Student: The target is an immunity protein 30 domain-containing protein from Paenibacillus.

Target sequence: MELKEIMQLPDIMLKEKTEEYFIKYINYIEGKDKVSSLGVLESFSELADRHAYTYELLDDLLRKRVDNIVQTLWDPTSVELVDLYSSVVVNLNLKDCYELMRSSLTTRLNDDVRKIVEETIDEIGEEIELPYKMN

Starting minibinder: MTLREKAHLAFDVLKKAKRVPGGRLTAEDYRIAQAALDEAAANSGDLVGQLIYQNVANATRQVERQ

Co-folded model of the target and the binder:
């Protein structure tokens, strides 16, 4: 299932349907020899935007599978990749991705990347997984 | 309007702005997004309220950054 097919999906779907598309997409990219980080983050971003309409969390196992994949796509040299990364991380509540993002502040970062990371942390706080009370 | 209805309108205006090259939020778009944020904050003891707040705020930042 390629990005152009994902973009044709309805904006509003039940949680179970969005989860089916996440699983289908993960199986698709795992079957390929090589995928671009941009293509994967764009595809996850489109699926995550649709998942946001469900007002629910992804199933714990699936959320962890996505978290593991997205961690490999952290690229602090690219503002575009970081922007997509941060959107996916927030929309899907990806704990380990968020911690990797937070820890990056101890390193040298491009100014635009640092700004995205700091804005995300200001909004989310220390804990990205819910049911985390207001912070 | 309910929390979910306000969220729905907010997501619609934010997604439309995100999909337009150089897209920006109008004053009306900001009012719609802010109404969703205010209602979500009023429901912050509930998972749905927390999710809506985070997701609307995130989408707003994304549009502002493009």
């Amino acid at each position: 299932m390629e990005l152009k097919e994902i973009m044709q999906l309805p904006d509003i779907m039940l949680k179970e349907k969005t989860e089916e598309y996440f699983i289908k997409y993960i199986n698709y990219i795992e079957g390929k020899d090589k995928v671009s980080s941009l293509g994967v983050l764009e595809s996850f971003s489109e699926l995550a935007d649709r998942h946001a309409y469900t007002y629910e969390l992804l199933d714990d196992l699936l959320r962890k599978r996505v978290d593991n994949i997205v961690q490999t796509l952290w690229d602090p040299t690219s503002v575009e990749l970081v922007d997509l990364y941060s959107s996916v991380v927030v929309n899907l509540n990806l704990k380990d991705c968020y911690e990797l993002m937070r820890s990056s502040l101890t390193t040298r970062l491009n100014d635009d990347v640092r700004k995205i990371v700091e804005e995300t942390i200001d909004e989310i706080g220390e804990e990205i997984e819910l049911p985390y009370k207001m912070n | 309007m309910t929390l979910r209805e306000k969220a729905h309108l907010a997501f619609d205006v934010l997604k439309k702005a995100k999909r337009v090259p150089g897209g920006r939020l109008t004053a009306e778009d900001y009012r719609i997004a802010q109404a969703a944020l205010d209602e979500a904050a009023a429901n912050s003891g509930d998972l749905v309220g927390q999710l809506i707040y985070q997701n609307v705020a995130n989408a707003t930042r994304q549009v502002e950054r493009q």

Tutor: All the structures and binding outcomes here come from computation rather than measurement.

Student: What does His8→Tyr do in the binder's first helix?

Tutor: It ranks far worse. His8 rests against target Ile12 and Tyr53, whereas the variant has no reliably predicted pose. The larger ring may not fit there.

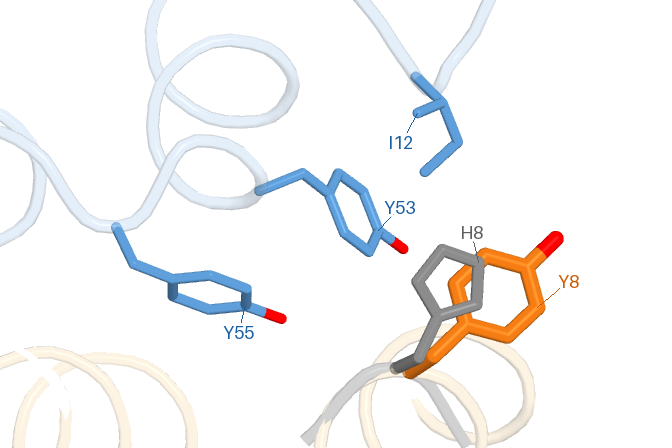
His8→Tyr near target Ile12, Tyr53 and Tyr55, with the old side chain gray, the new one orange and target residues blue. Throughout, dashed lines are the polar contacts of just the one model drawn; some don't hold up in repeat predictions, and the text doesn't count them.

Student: And Leu47→Lys, in the third helix?

Tutor: The ranking is about the same, so the parent sequence stays. Lysine lies against target Leu130 as leucine does, plausibly through its hydrocarbon stem. Elsewhere, binder Lys18 gains a hydrogen bond to target Ser45, while binder Gln50 and Leu51 lose touch with Leu130.

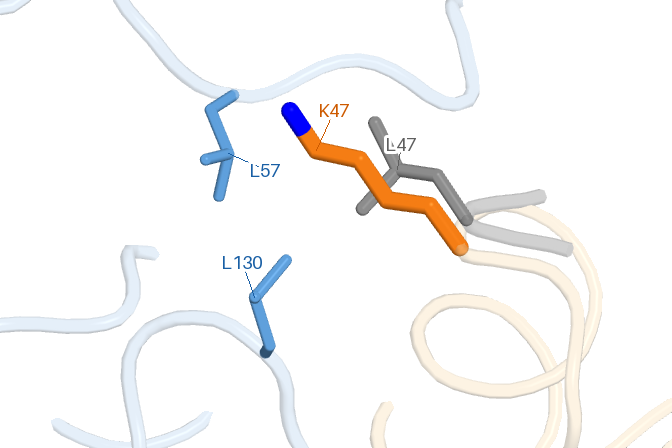
Leu47→Lys beside target Leu57 and Leu130.

Student: What about His8→Asn?

Tutor: It is predicted to bind better and becomes the parent sequence. Asparagine trades histidine's packing against target Ile12 and Tyr53 for a hydrogen bond to target Tyr55. Binder Asn55 and Asn58 also settle against target Asn91 and Ser87, respectively. A compact polar side chain seems to suit position 8.

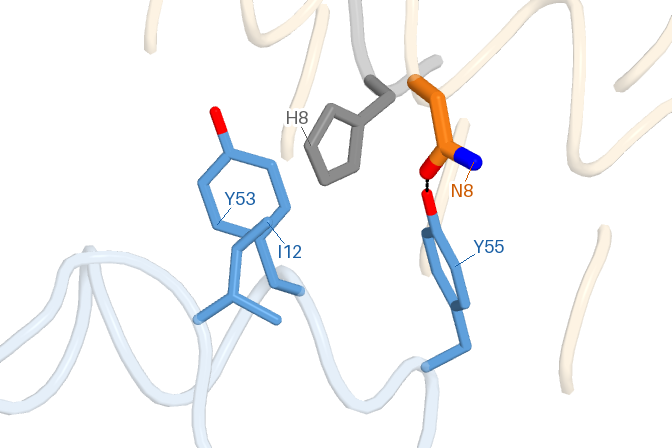
His8→Asn among target Ile12, Tyr53 and Tyr55.

Student: How does Arg19→Asn + Gln54→Leu fare?

Tutor: It ranks far worse, with no dependable pose. In the parent sequence, first-helix Arg19 forms a salt bridge with target Asp11, while third-helix Gln54 touches target Ile124 and hydrogen-bonds to the backbone of Ile128. Asparagine lacks the charge and leucine the polar tip, so either edit could be responsible.

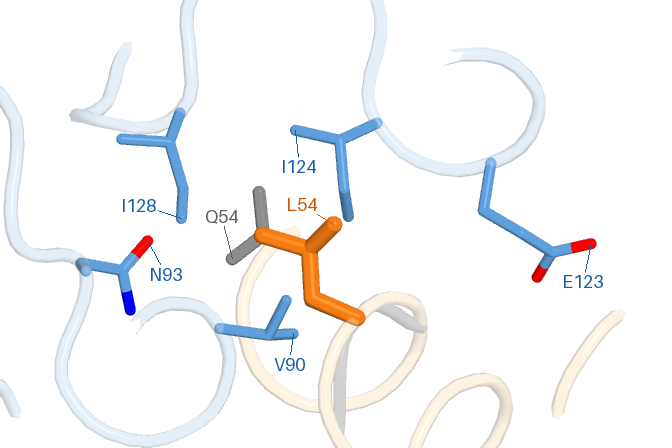
Gln54→Leu overlaid on the parent pose, near target Val90, Ile124 and Ile128.

Student: What happens with Val48→Glu + Gln50→Arg, early in the third helix?

Tutor: Predicted binding is far worse, and no clear pose emerges. Val48 only grazes target Tyr55, and Gln50 leans on target Leu130. New charges may be unwelcome beside these largely nonpolar groups.

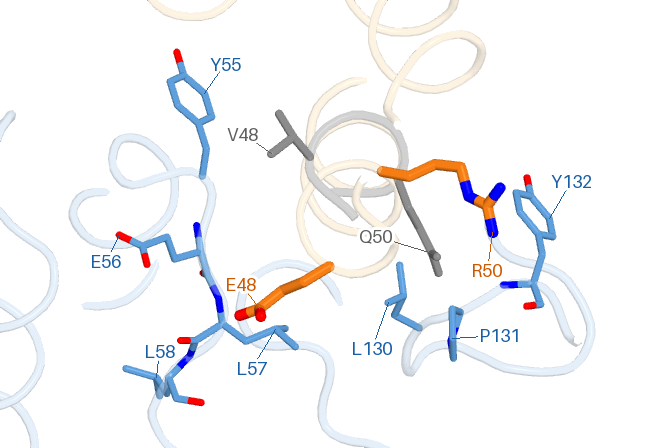
Val48→Glu + Gln50→Arg overlaid on the parent pose, near target Tyr55, Glu56 and Leu130.

Student: And Ala59→Gln, further along that helix?

Tutor: This variant ranks far worse and cannot be placed with confidence. Ala59 has no consistent contact with the target, so the contacts don't explain the result. There may simply be little room.

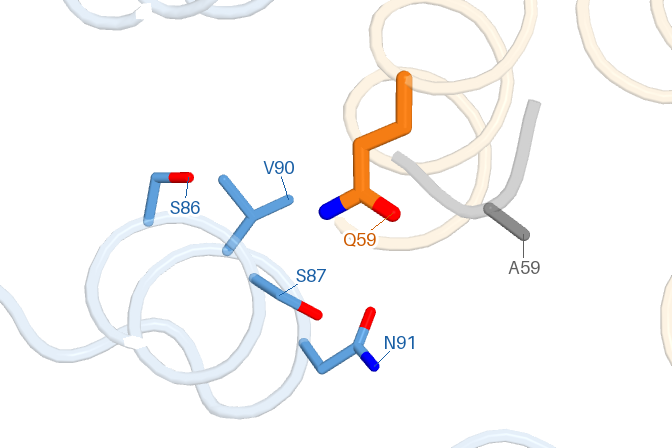
Ala59→Gln overlaid on the parent pose, near target Ser87, Val90 and Asn91.

Student: What about Gly45→Ile, in the loop before that helix?

Tutor: It is predicted to bind far worse, with no settled pose. Gly45 merely brushes target Tyr132. Perhaps the loop needs a backbone shape that glycine adopts easily and branched isoleucine resists.

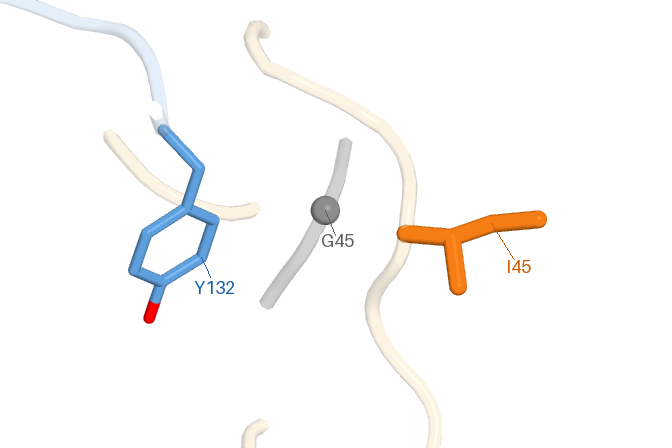
Gly45→Ile overlaid on the parent pose, beside target Tyr132.

Student: How does Lys15→Leu + Arg19→Tyr do in the first helix?

Tutor: It ranks far worse, and its placement is uncertain. Both original residues form salt bridges with target Asp11. Leaving that carboxylate without either positive partner is a plausible cause.

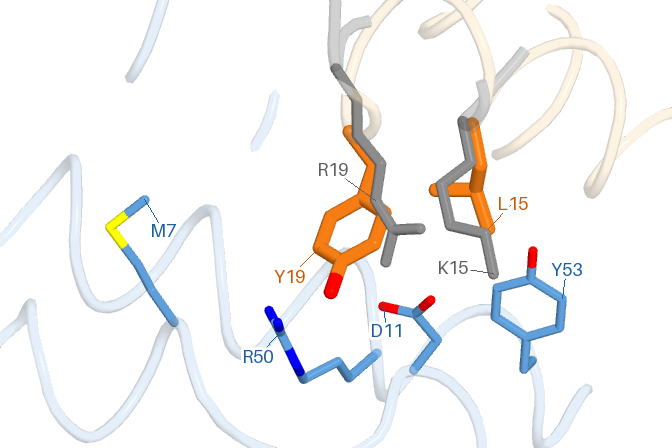
Lys15→Leu + Arg19→Tyr overlaid on the parent pose, near target Asp11, Arg50 and Tyr53.

Student: And Asp12→Val + Asn58→Pro?

Tutor: The pair ranks far worse, without a trustworthy pose. First-helix Asp12 hydrogen-bonds to target Tyr53, and third-helix Asn58 to target Ser87 and Asn91. Neither new side chain can make those bonds, and proline may also distort the helix.

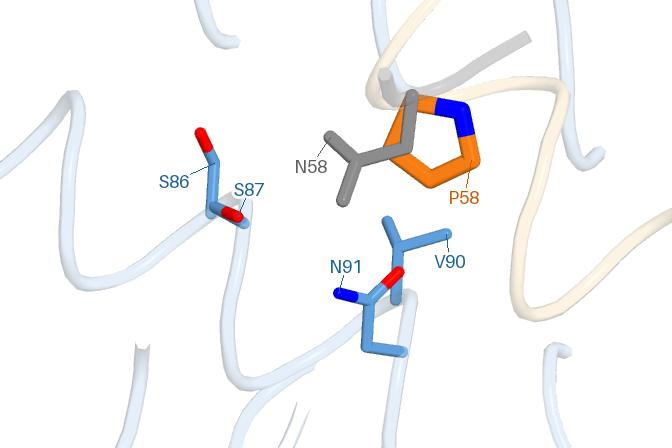
Asn58→Pro overlaid on the parent pose, near target Ser87, Val90 and Asn91.

Student: What comes of Asn55→Tyr + Gln62→Arg, both in the third helix?

Tutor: The variant ranks better, so both edits join Asn8 in the parent sequence. The binder's new Tyr55 keeps the packing against target Ala52 and Asn91 and adds a hydrogen bond to target Asp49. Arg62 replaces a hydrogen bond to target Asp83 with a salt bridge and touches target Leu84 as well as Ser87. Binder Asn58 loses its hydrogen bonds to Ser87, but the longer side chains apparently more than compensate. Neither can be credited alone.

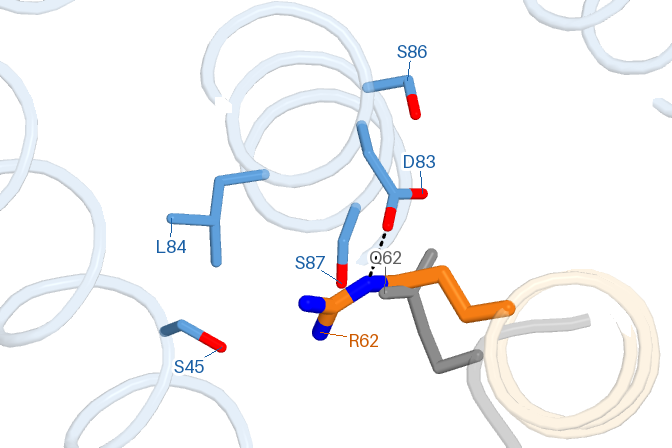
Gln62→Arg beside target Asp83, Leu84 and Ser87.

Student: How about Lys15→Asn + Gln54→Ile?

Tutor: This one is predicted to bind better, and both edits carry forward. Position 15 gives up its salt bridge to target Asp11 for a hydrogen bond to target Tyr53, while binder Arg19 still pairs with Asp11. Where Gln54 touches target Ile124, isoleucine also reaches Val90 and Pro131, a nonpolar patch that should suit it. Either edit may drive the gain. The result also hints that the earlier Leu54 variant suffers from losing Arg19, though leucine's shape could matter too.

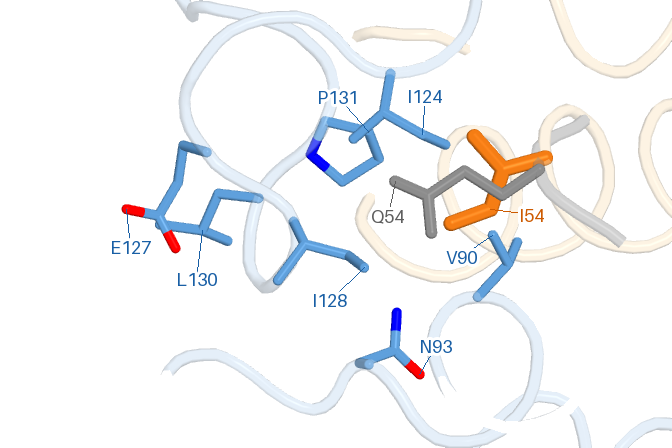
Gln54→Ile among target Val90, Ile124 and Pro131.

Student: What does Asn8→Met + Lys18→Glu do in the first helix?

Tutor: It ranks far worse and yields no convincing pose. Asn8 touches target Tyr53 and hydrogen-bonds to target Tyr55, and methionine lacks its amide. Lys18 forms a salt bridge with target Asp49, which glutamate would probably repel.

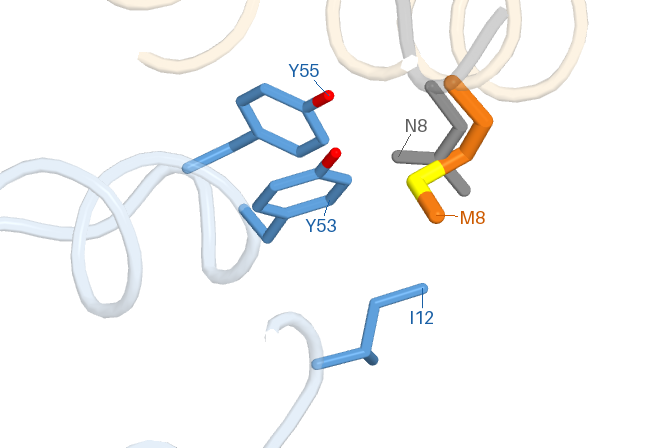
Asn8→Met overlaid on the parent pose, near target Ile12, Tyr53 and Tyr55.

Student: And Asp12→Ile + Leu51→Lys?

Tutor: Binding is predicted to be far worse. Ile12 hardly reaches target Tyr53, losing aspartate's hydrogen bond. In the third helix, Lys51 lies against target Tyr55 and Glu56, as leucine does. Binder Asn8 also loses its packing against target Tyr53 and its backbone hydrogen bond to target Tyr55, and binder Ser44 leaves target Tyr132. A looser fit around these tyrosines may be the cost, though either edit could cause it.

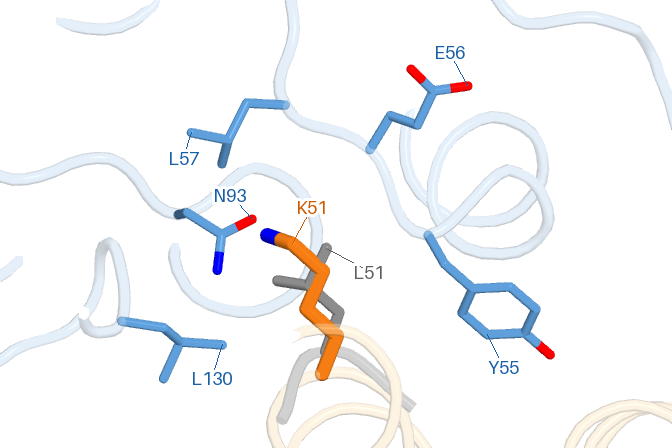
Leu51→Lys beside target Tyr55, Glu56 and Leu57.

Student: What about Phe11→Glu + Arg62→Glu?

Tutor: That ranks far worse, with no reliable placement. First-helix Phe11 nestles against target Ala52, Tyr53 and Tyr55, where a carboxylate is probably a poor substitute for a ring. Arg62 now rests on target Ser87, and glutamate there might be repelled by nearby target Asp83.

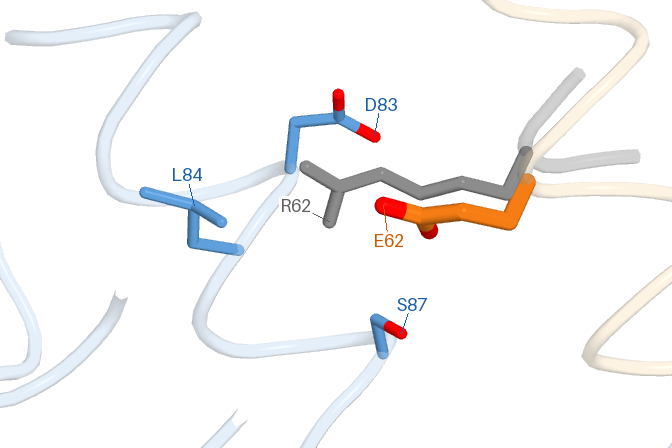
Arg62→Glu overlaid on the parent pose, near target Asp83, Leu84 and Ser87.

Student: How does Ile52→Met + Arg65→Lys fare in the third helix?

Tutor: It is predicted to bind far worse, and the pose is unresolved. Ile52 touches target Tyr55, while Arg65 forms a salt bridge with target Asp83 and lies against Ile116. Both edits preserve the general chemistry, so shape may matter, but the contacts don't explain so large a drop.

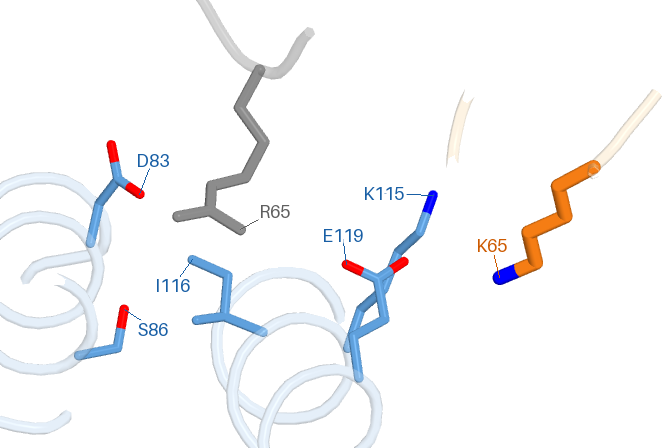
Arg65→Lys overlaid on the parent pose, near target Asp83, Ile116 and Glu119.

Student: And Arg19→Met + Val48→Ala?

Tutor: The variant ranks far worse. Met19 makes no lasting target contact, so the salt bridge to target Asp11 goes, along with arginine's close approach to the positive target Arg50. Alanine, like valine, only skims target Tyr55. Binder Gln50 also loses its packing on target Pro131 and its hydrogen bond to the backbone of Tyr132, and binder Tyr55 loses its hydrogen bond to target Asn93. The missing salt bridge is a likely contributor, although Arg19 is never edited alone.

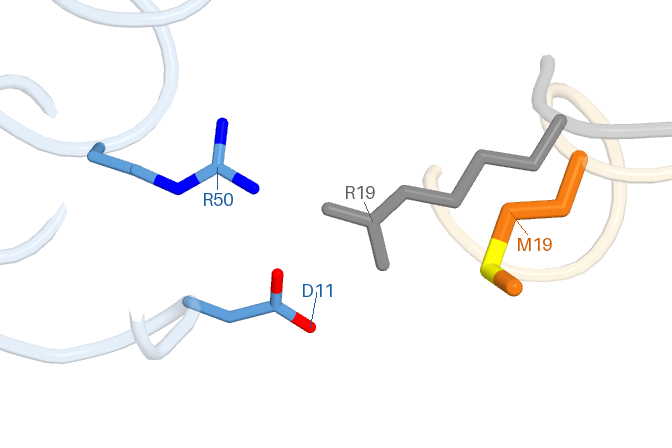
Arg19→Met beside target Asp11 and Arg50.

Student: Which design comes out best overall?

Tutor: The one carrying His8→Asn + Lys15→Asn + Gln54→Ile + Asn55→Tyr + Gln62→Arg. It ranks far better than the start, and its interface is predicted with confidence.

Final sequence: MTLREKANLAFDVLNKAKRVPGGRLTAEDYRIAQAALDEAAANSGDLVGQLIYIYVANATRRVERQ

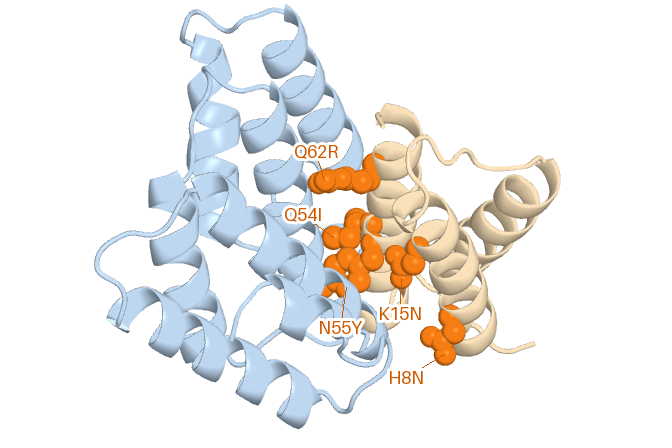
The final complex, with the target pale blue, the binder pale orange and side chains that differ from the start as orange spheres.

Student: So what does this target want from a binder?

Tutor: The predictions favor surrounding target Tyr53 and Tyr55 with nonpolar packing from binder Phe11, Leu51 and Ile52, and hydrogen bonds from the short polar Asn8, Asp12 and Asn15. Only Asn8 shows its benefit as a lone edit. Along the third helix, they favor a branched hydrophobic residue at 54 against target Val90, Ile124 and Pro131, and a ring that can hydrogen-bond at 55, beside target Asn91 and Asn93.

They also favor positive side chains facing the target's acids: binder Lys18 to Asp49, Arg19 to Asp11, Arg61 to Glu123, and Arg62 and Arg65 near Asp83. Single edits argue against a large ring at binder position 8 and added bulk at 45 or 59. Paired edits suggest, less directly, avoiding acids at 11, 18 or 62, new charges at 48, 50 or 51, a nonpolar residue at 12, proline at 58, and the loss of Arg19.